# Side-chain swaps in a nanobody against a Paenibacillus thioredoxin

The target is a thiol-disulfide isomerase-like thioredoxin from Paenibacillus, or possibly one domain of it. The site spans a strand, an adjoining loop and the C-terminal helix.

Target sequence: MSVVELTSIEEIDSFIEINPLSMLYVSQEDCNVCHAIYPKLKTMLKLYPKLALARVNASQVEEITGRFLIFSVPTILIFLDGREYLREGRFVQFEQLKKQLQLLSDEV

Starting nanobody (VHH) binder: QVQLVESGGGLVRTGGSLRLSCAASGSGFTIRLAKWYRQAPGLQREWIATISRRGKAVYASSVEGRFTGSRENEETVYLYLNNLEPEDTAVYYCEVMLAGDRPSYWGQGTQVTVSS

Co-folded model of the target and the binder:
Amino acid sequence: MSVVELTSIEEIDSFIEINPLSMLYVSQEDCNVCHAIYPKLKTMLKLYPKLALARVNASQVEEITGRFLIFSVPTILIFLDGREYLREGRFVQFEQLKKQLQLLSDEV
Amino acid sequence: QVQLVESGGGLVRTGGSLRLSCAASGSGFTIRLAKWYRQAPGLQREWIATISRRGKAVYASSVEGRFTGSRENEETVYLYLNNLEPEDTAVYYCEVMLAGDRPSYWGQGTQVTVSS
């Protein structure tokens, strides 16, 4: 499973459109919570090979806040067939997320 | 324009049961995926269940084992609420993703009240 870094709104929109099940992990370099959550998330996502994962640096892609109404980092967005299914902030409920990802993986 | 209608709420005693329904109005609509939420007074809206087009369902820990989701047909899903407790009192909402290139739709909610 490879992780893609996206550096423009055009790349983000294309990524969501091309992948039936995808996650955007929106973070920035000086975010300690982002650094703590990402390794746990990446390890968990090995269980869901149909999910495409991409990272976005909010400082590098400033337009993302207006495009997706993101007001803080970290923000996790999950898309199914190009449509936002869920979002989570810094207080990720991993067990609930796993249940939902399993259901969504069965749909693609 | 699609209209989404929740129904089946009401007043029930502790230990009782209700069946909620969520129907997309208009002919020819297929629910690809339905999500159930609830919002108790003074609390944030809580996800409680997702039902897939094939009838599989997943549940939040707070309701697992007591609530069961199912599909009636391509336009309607149910949520069976069993062994209800006062803590289940809330307005229950469904959000649906329809088949095809359509946005998600939300209903107006149906009130569930569980008395002691």
């Amino acid at each position: 499973m490879s992780v893609v870094e996206l550096t423009s709104i055009e790349e983000i929109d294309s990524f969501i459109e091309i992948n039936p099940l995808s996650m955007l992990y929106v973070s920035q370099e000086d975010c300690n919570v982002c650094h703590a959550i990402y390794p746990k998330l990446k390890t968990m996502l090995k269980l869901y090979p149909k999910l495409a994962l991409a990272r976005v640096n909010a400082s590098q892609v400033e337009e993302i806040t207006g495009r997706f109404l993101i007001f803080s980092v970290p923000t996790i967005l999950i898309f199914l067939d190009g449509r936002e299914y869920l979002r989570e902030g810094r207080f990720v409920q991993f067990e609930q997320l796993k249940k939902q990802l399993q259901l969504l993986s069965d749909e693609v | 324009q699609v209209q989404l209608v929740e129904s089946g709420g009401g007043l029930v005693r502790t230990g009782g049961s209700l069946r909620l329904s969520c129907a997309a109005s208009g002919s020819g609509f297929t629910i690809r995926l339905a999500k159930w939420y609830r919002q108790a007074p003074g609390l944030q809206r809580e996800w409680i269940a997702t039902i897939s087009r094939r009838g599989k369902a997943v549940y939040a820990s707070s309701v697992e084992g007591r609530f069961t989701g199912s599909r009636e047909n391509e336009e309607t899903v149910y949520l069976y609420l069993n062994n209800l407790e006062p803590e289940d009192t809330a307005v229950y909402y469904c959000e649906v993703m329809l088949a095809g290139d359509r946005p998600s739709y939300w209903g107006q909610g149906t009130q569930v009240t569980v008395s002691s």

Numbering is sequential along each chain and follows no antibody scheme. All structures and binding effects described here are computed, and none has been measured. Each design is compared with the parent, the best sequence up to that point.

## 1. S52K+A57L+L98D+R102Y

Were the binder to take on S52K+A57L+L98D+R102Y, the predicted result would be a large loss of binding. In the parent, CDR2 residue S52 hydrogen-bonds to target E107, A57 grazes target L103, and CDR3 residues L98 and R102 make backbone hydrogen bonds to target R83. The variant cannot be placed reliably, and no single swap can be blamed.

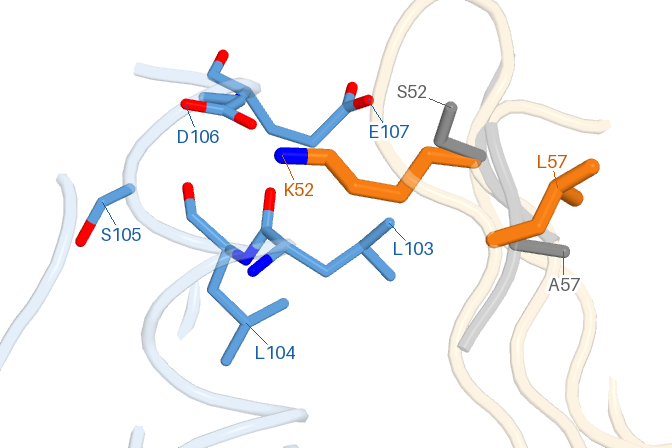
S52K and A57L laid onto the parent's pose near target L103 and E107, with old side chains gray, new ones orange and target residues blue. The close-ups each come from a single predicted structure, whose polar contacts are dashed; some don't hold up in repeat predictions, and the text doesn't count them.

## 2. V58L

The V58L complex is predicted to be much weaker than the parent's. V58, in CDR2, rests against K99 and L103 of the target helix. Leucine is also hydrophobic, yet leaves the binding mode uncertain, suggesting little room for a longer side chain.

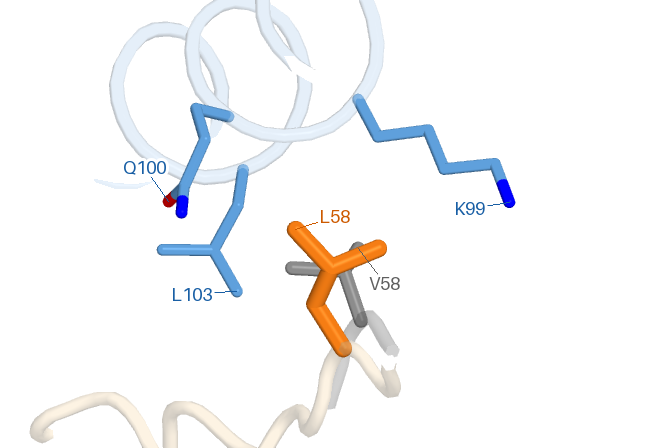
V58L beside target K99, Q100 and L103.

## 3. L98Q

With L98Q, modelled target engagement is reduced. The backbone hydrogen bond from this position to target R83 gives way to marginal contact, while binder D101 gains such a bond. The polar side chain may reshape CDR3 unfavorably.

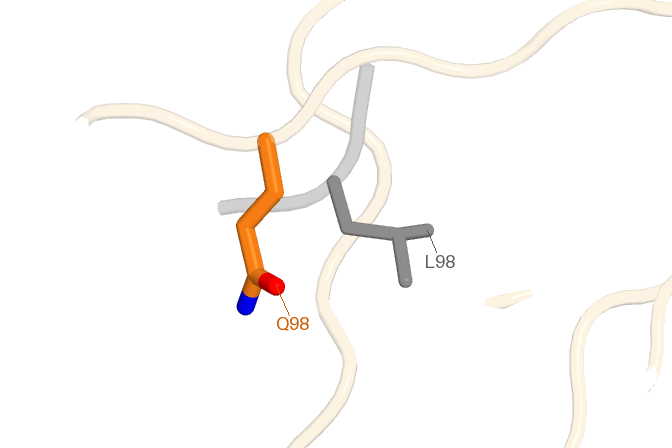
L98Q, with no target residue near enough to draw.

## 4. R32P

Adopting R32P would bring a large predicted loss of binding. R32, in CDR1, forms a salt bridge with target D81, though it also lies near the like-charged target R83. Proline yields no dependable complex; besides removing the charge, it may distort the loop backbone.

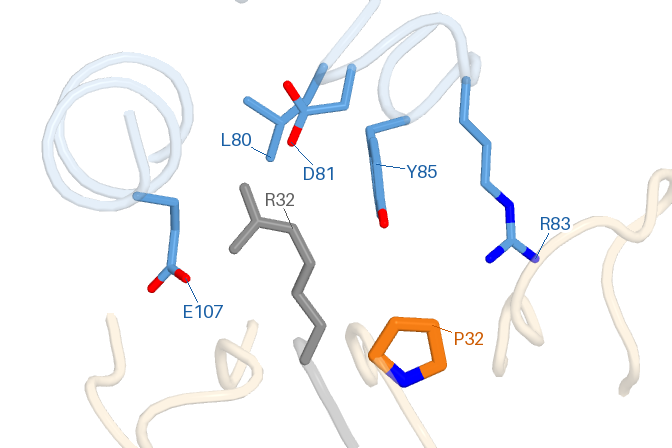
R32P near target L80, D81 and R83.

## 5. V58W

The V58W variant is expected to bind far less tightly than the parent. Valine's fit against target K99 and L103 is replaced by no clear arrangement, consistent with an indole ring crowding the helix.

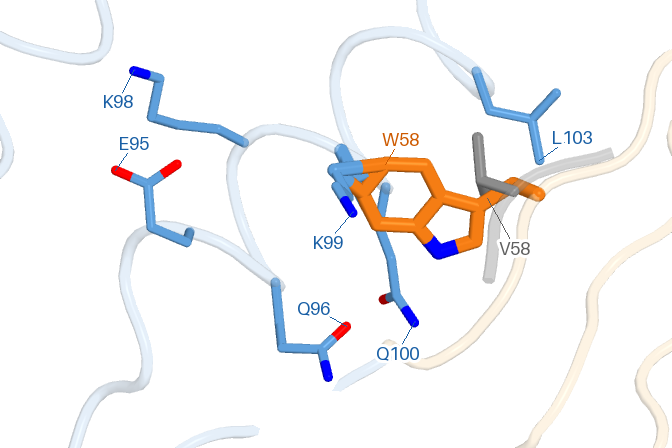
V58W near target Q96, K99, Q100 and L103.

## 6. R32N+K35R+V58L+Y59H

For R32N+K35R+V58L+Y59H, computed engagement is sharply reduced, and the pose is unresolved. Besides R32 and V58, the swaps alter binder K35, which lies against target Y85 and hydrogen-bonds to its backbone, and binder Y59, whose backbone bonds to target K99. V58L is costly alone, so little can be learned about the others.

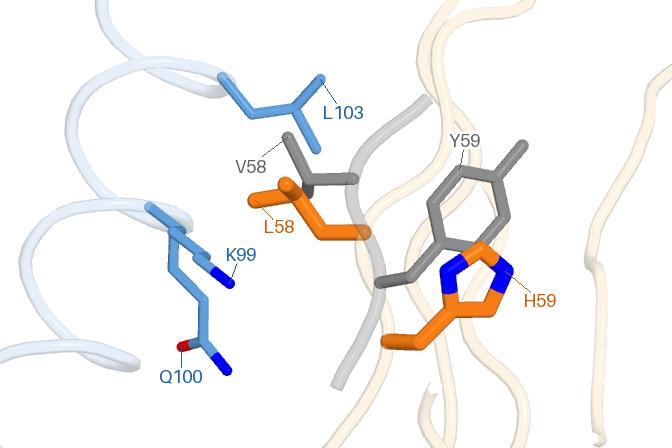
V58L and Y59H beside target K99, Q100 and L103.

## 7. R32F+L33F+V58T+L98Q

Introducing R32F+L33F+V58T+L98Q would lower predicted binding. F32 trades the salt bridge with target D81 for contact with L80, and F33 shifts from target Y85 to L80, L104 and E107. Valine-sized T58 keeps target L103 but loses K99. Q98 disengages as binder D101 bonds to target R83. L98Q, unfavorable alone, may contribute to the decline.

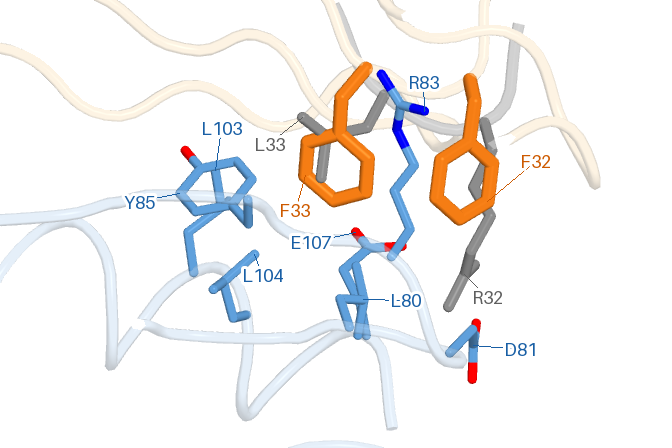
R32F and L33F near target L80, D81, Y85, L104 and E107.

## 8. R53K

The R53K variant is predicted to bind about as tightly as the parent, which is retained. The salt bridge from this CDR2 position to target E107 dwindles to slight contact, suggesting that it contributes little.

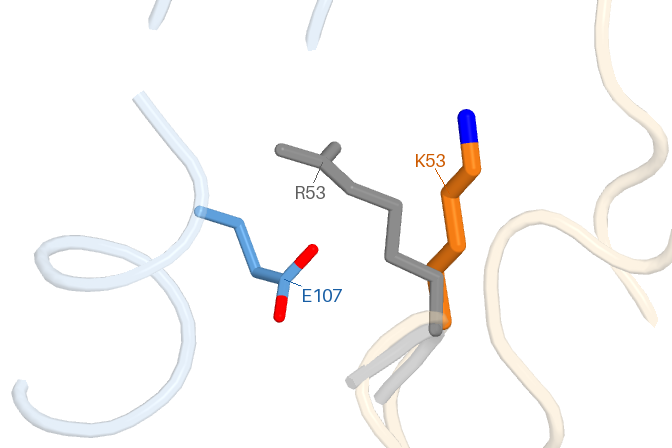
R53K beside target E107.

## 9. K35I

Modelled engagement with K35I is comparable to the parent's, and the swap is not kept. Isoleucine loses the hydrogen bond to the backbone of target Y85 but still lies against that residue. Binder L33 and V58 gain contacts with target L80 and Q100, respectively, which may compensate.

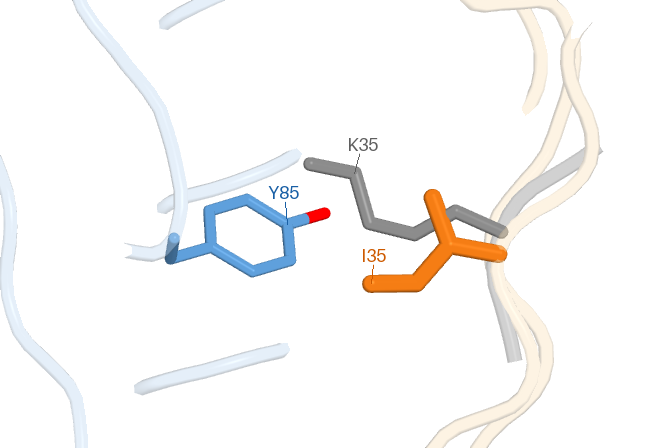
K35I beside target Y85.

## 10. Y59S

Were the binder to carry Y59S, predicted binding would fall. Serine preserves the backbone hydrogen bond to target K99, so the contacts do not explain the loss. The ring may help support CDR2.

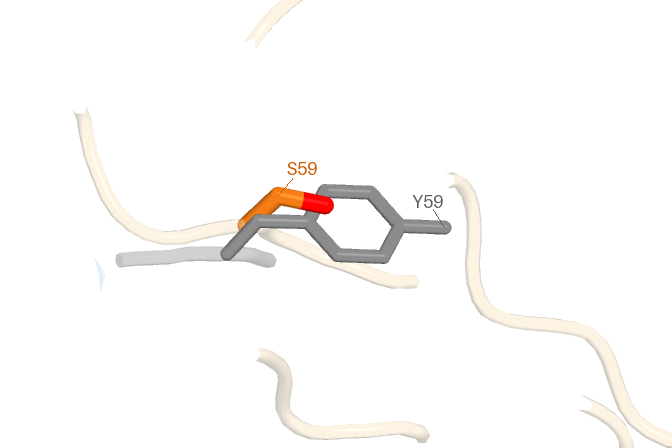
Y59S, with no target residue within drawing range.

## 11. V58Y

The V58Y complex is computed to be much weaker than the parent's. Like leucine and tryptophan, tyrosine gives no trustworthy pose, reinforcing the inference that space against target K99 and L103 is limited.

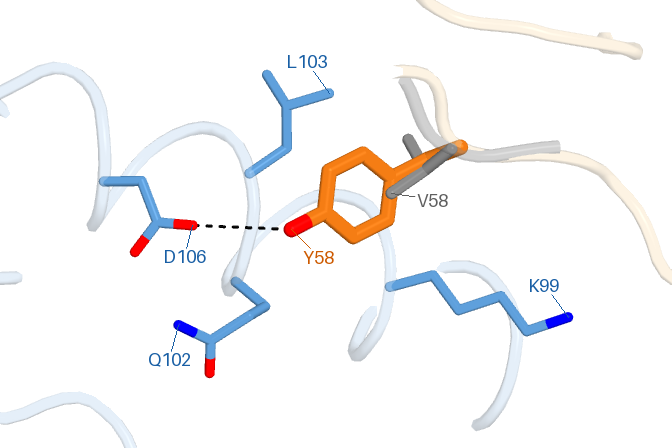
V58Y near target K99, Q102, L103 and D106.

## 12. M97W

With M97W, predicted engagement improves, and this design becomes the parent. Methionine at this CDR3 position contacts only target R83, whereas tryptophan covers L80, R83, E84 and Y85. A broad, rigid ring plausibly buries more of the strand. Binder Y59 gains a backbone hydrogen bond to target Q96, while binder L98 loses its bond to R83, which thus appears dispensable.

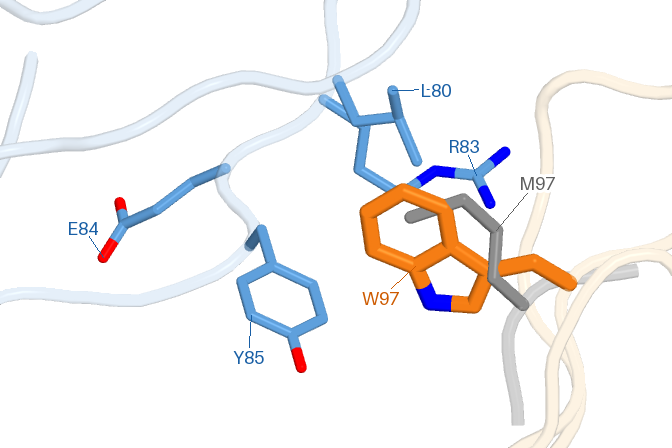
M97W beside target L80, R83, E84 and Y85.

## 13. S104D

Adding S104D would leave predicted binding about the same, so the parent stands. Serine, in CDR3, only brushes target R83, and aspartate makes no lasting target contact despite its complementary charge.

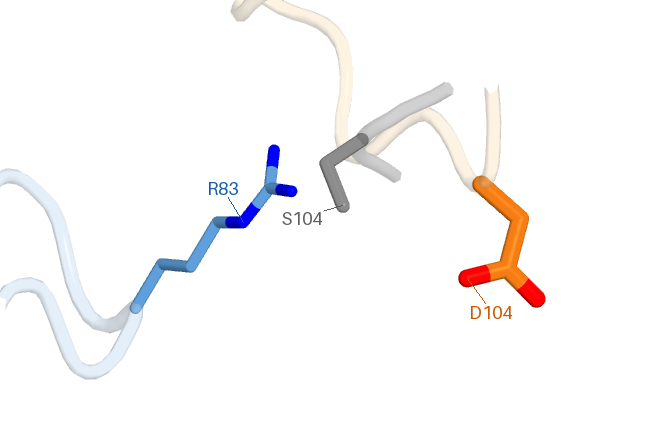
S104D near target R83.

## 14. K35W+R53K+R54E+P103W

The K35W+R53K+R54E+P103W variant is expected to bind far less tightly, with no reliable placement. In the parent, K35 contacts target Y85, R54 hydrogen-bonds to the backbone of target D106, and R53 and P103 skim target E107 and R83, respectively. Tryptophan bulk or an acid near the acidic helix end could be responsible, but neither is isolated.

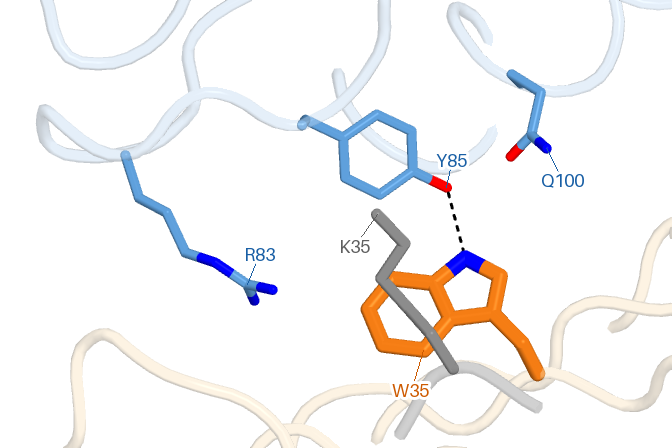
K35W near target R83, Y85 and Q100.

## 15. P103D

Computed engagement is reduced by P103D. Like proline, aspartate at this CDR3 position hardly reaches target R83. Binder T50 gains contact with target L103, but W97 loses target L80 and E84, which may account for the cost.

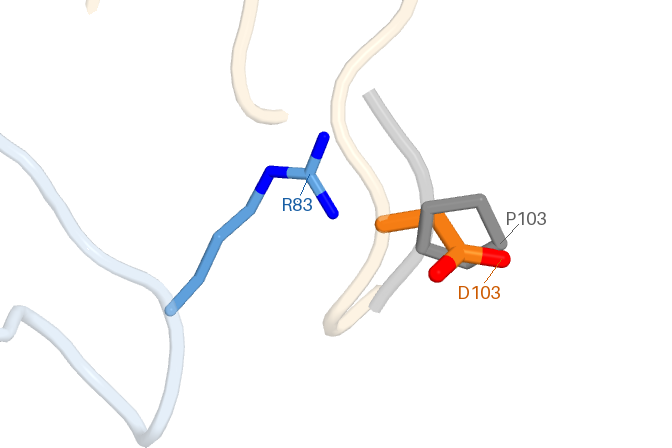
P103D near target R83.

## 16. S52I

Taking on S52I would improve predicted binding, and the swap is carried forward. Serine touches target L103 and E107 and hydrogen-bonds to the latter. Isoleucine gives up that bond but contacts L103, D106 and E107, so nonpolar coverage seems more valuable here. Binder R32 also gains packing and a salt bridge with target E107, and binder T50 meets target L103.

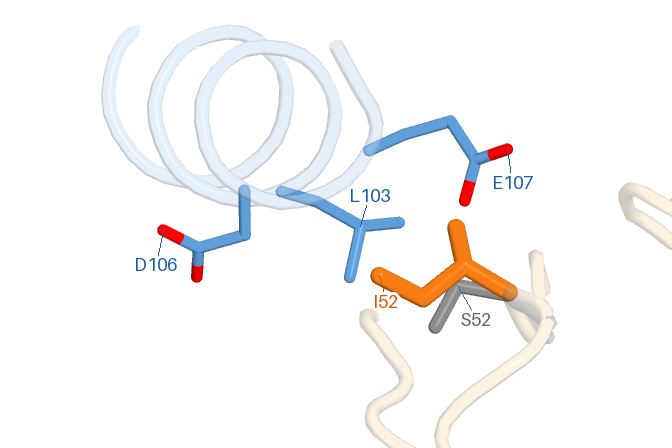
S52I beside target L103, D106 and E107.

## 17. K35Y

The K35Y complex is predicted to be far weaker than the parent's. Lysine's packing and hydrogen bond at target Y85 give way to an uncertain pose. Since isoleucine is tolerated without that bond, ring bulk is the likelier cause.

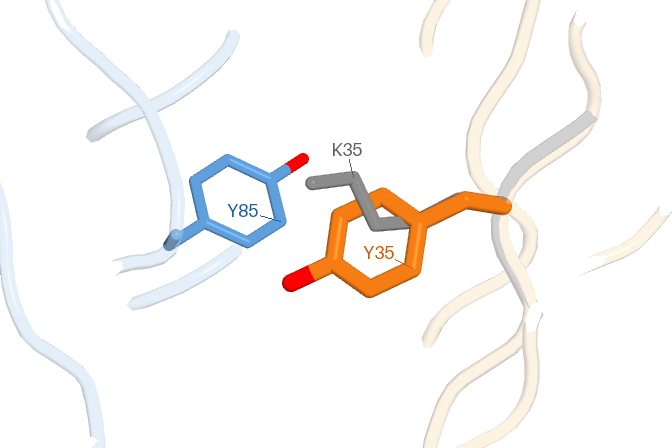
K35Y laid onto the parent's pose beside target Y85.

## 18. R54K+A99L+P103D+S104D

With R54K+A99L+P103D+S104D, modelled engagement improves, giving a new parent. Binder D103 makes a backbone hydrogen bond to target R83 and D104 forms a salt bridge with it, where both old residues made only glancing contact. K54 just reaches target D106, which R54 no longer held, and binder position 99 still lacks steady target contact. Neither aspartate helped alone in the earlier parent, so the gain may depend on the combination or on S52I being present.

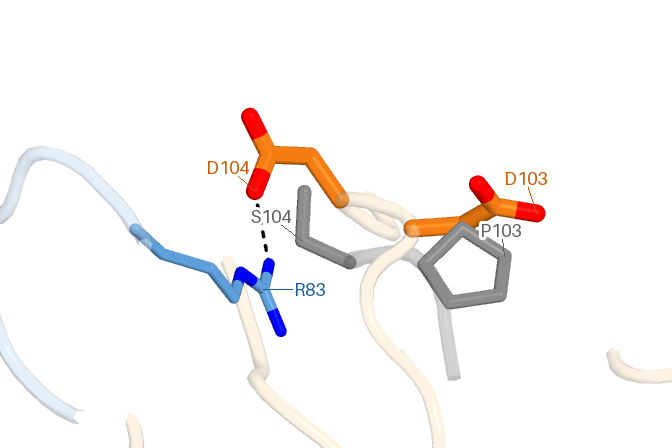
P103D and S104D beside target R83.

## 19. R32K+I52G+W97I+D103R

Were the binder to acquire R32K+I52G+W97I+D103R, the predicted loss of binding would be large. K32 keeps the salt bridge to target D81 but loses the one to E107, along with contact to L80. G52 scarcely meets the target helix, I97 retains only target R83, and R103 loses the backbone bond to R83 while bringing like charge near it. Binder L33 gains target L80 and E107, and binder K56 loses packing with target D106. The cost cannot be apportioned among the swaps.

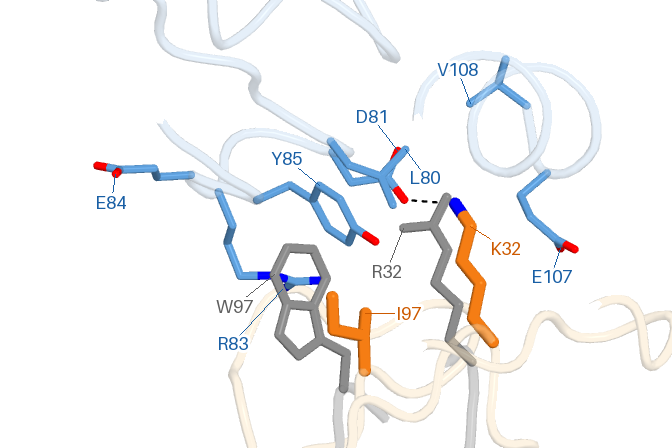
R32K and W97I near target L80, D81, R83, Y85 and E107.

## What the predictions favor

Design 18 is the best overall. It carries S52I+R54K+M97W+A99L+P103D+S104D and is predicted to bind far better than the starting nanobody, with a confidently modelled interface.

Final sequence: QVQLVESGGGLVRTGGSLRLSCAASGSGFTIRLAKWYRQAPGLQREWIATIIRKGKAVYASSVEGRFTGSRENEETVYLYLNNLEPEDTAVYYCEVWLLGDRDDYWGQGTQVTVSS

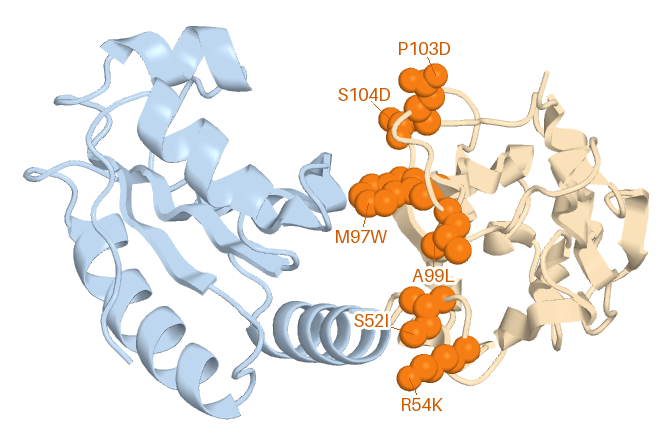
The final complex, with the target pale blue, the binder pale orange and side chains that differ from the start as orange spheres.

The predictions favor close-fitting nonpolar coverage of both target surfaces. On the strand, a broad aromatic at binder 97 spans target L80 and R83 through Y85, while binder L33, K35 and T50 also meet Y85. On the helix, a branched aliphatic at binder 52 and a compact valine at 58 cover target L103, with binder W47 against target Q96 and Q100.

Complementary charges surround these contacts: binder R32 pairs with target D81 and E107, K56 with target D106, E64 with target K99, and R102 with target E17. Target R83 is held by CDR3 backbone hydrogen bonds and binder D104, although the aspartates at 103 and 104 are favored only within the combination tested.

The predictions argue against side chains larger than valine at binder 58, aromatic bulk at 35, proline at 32, serine at 59 and glutamine at 98.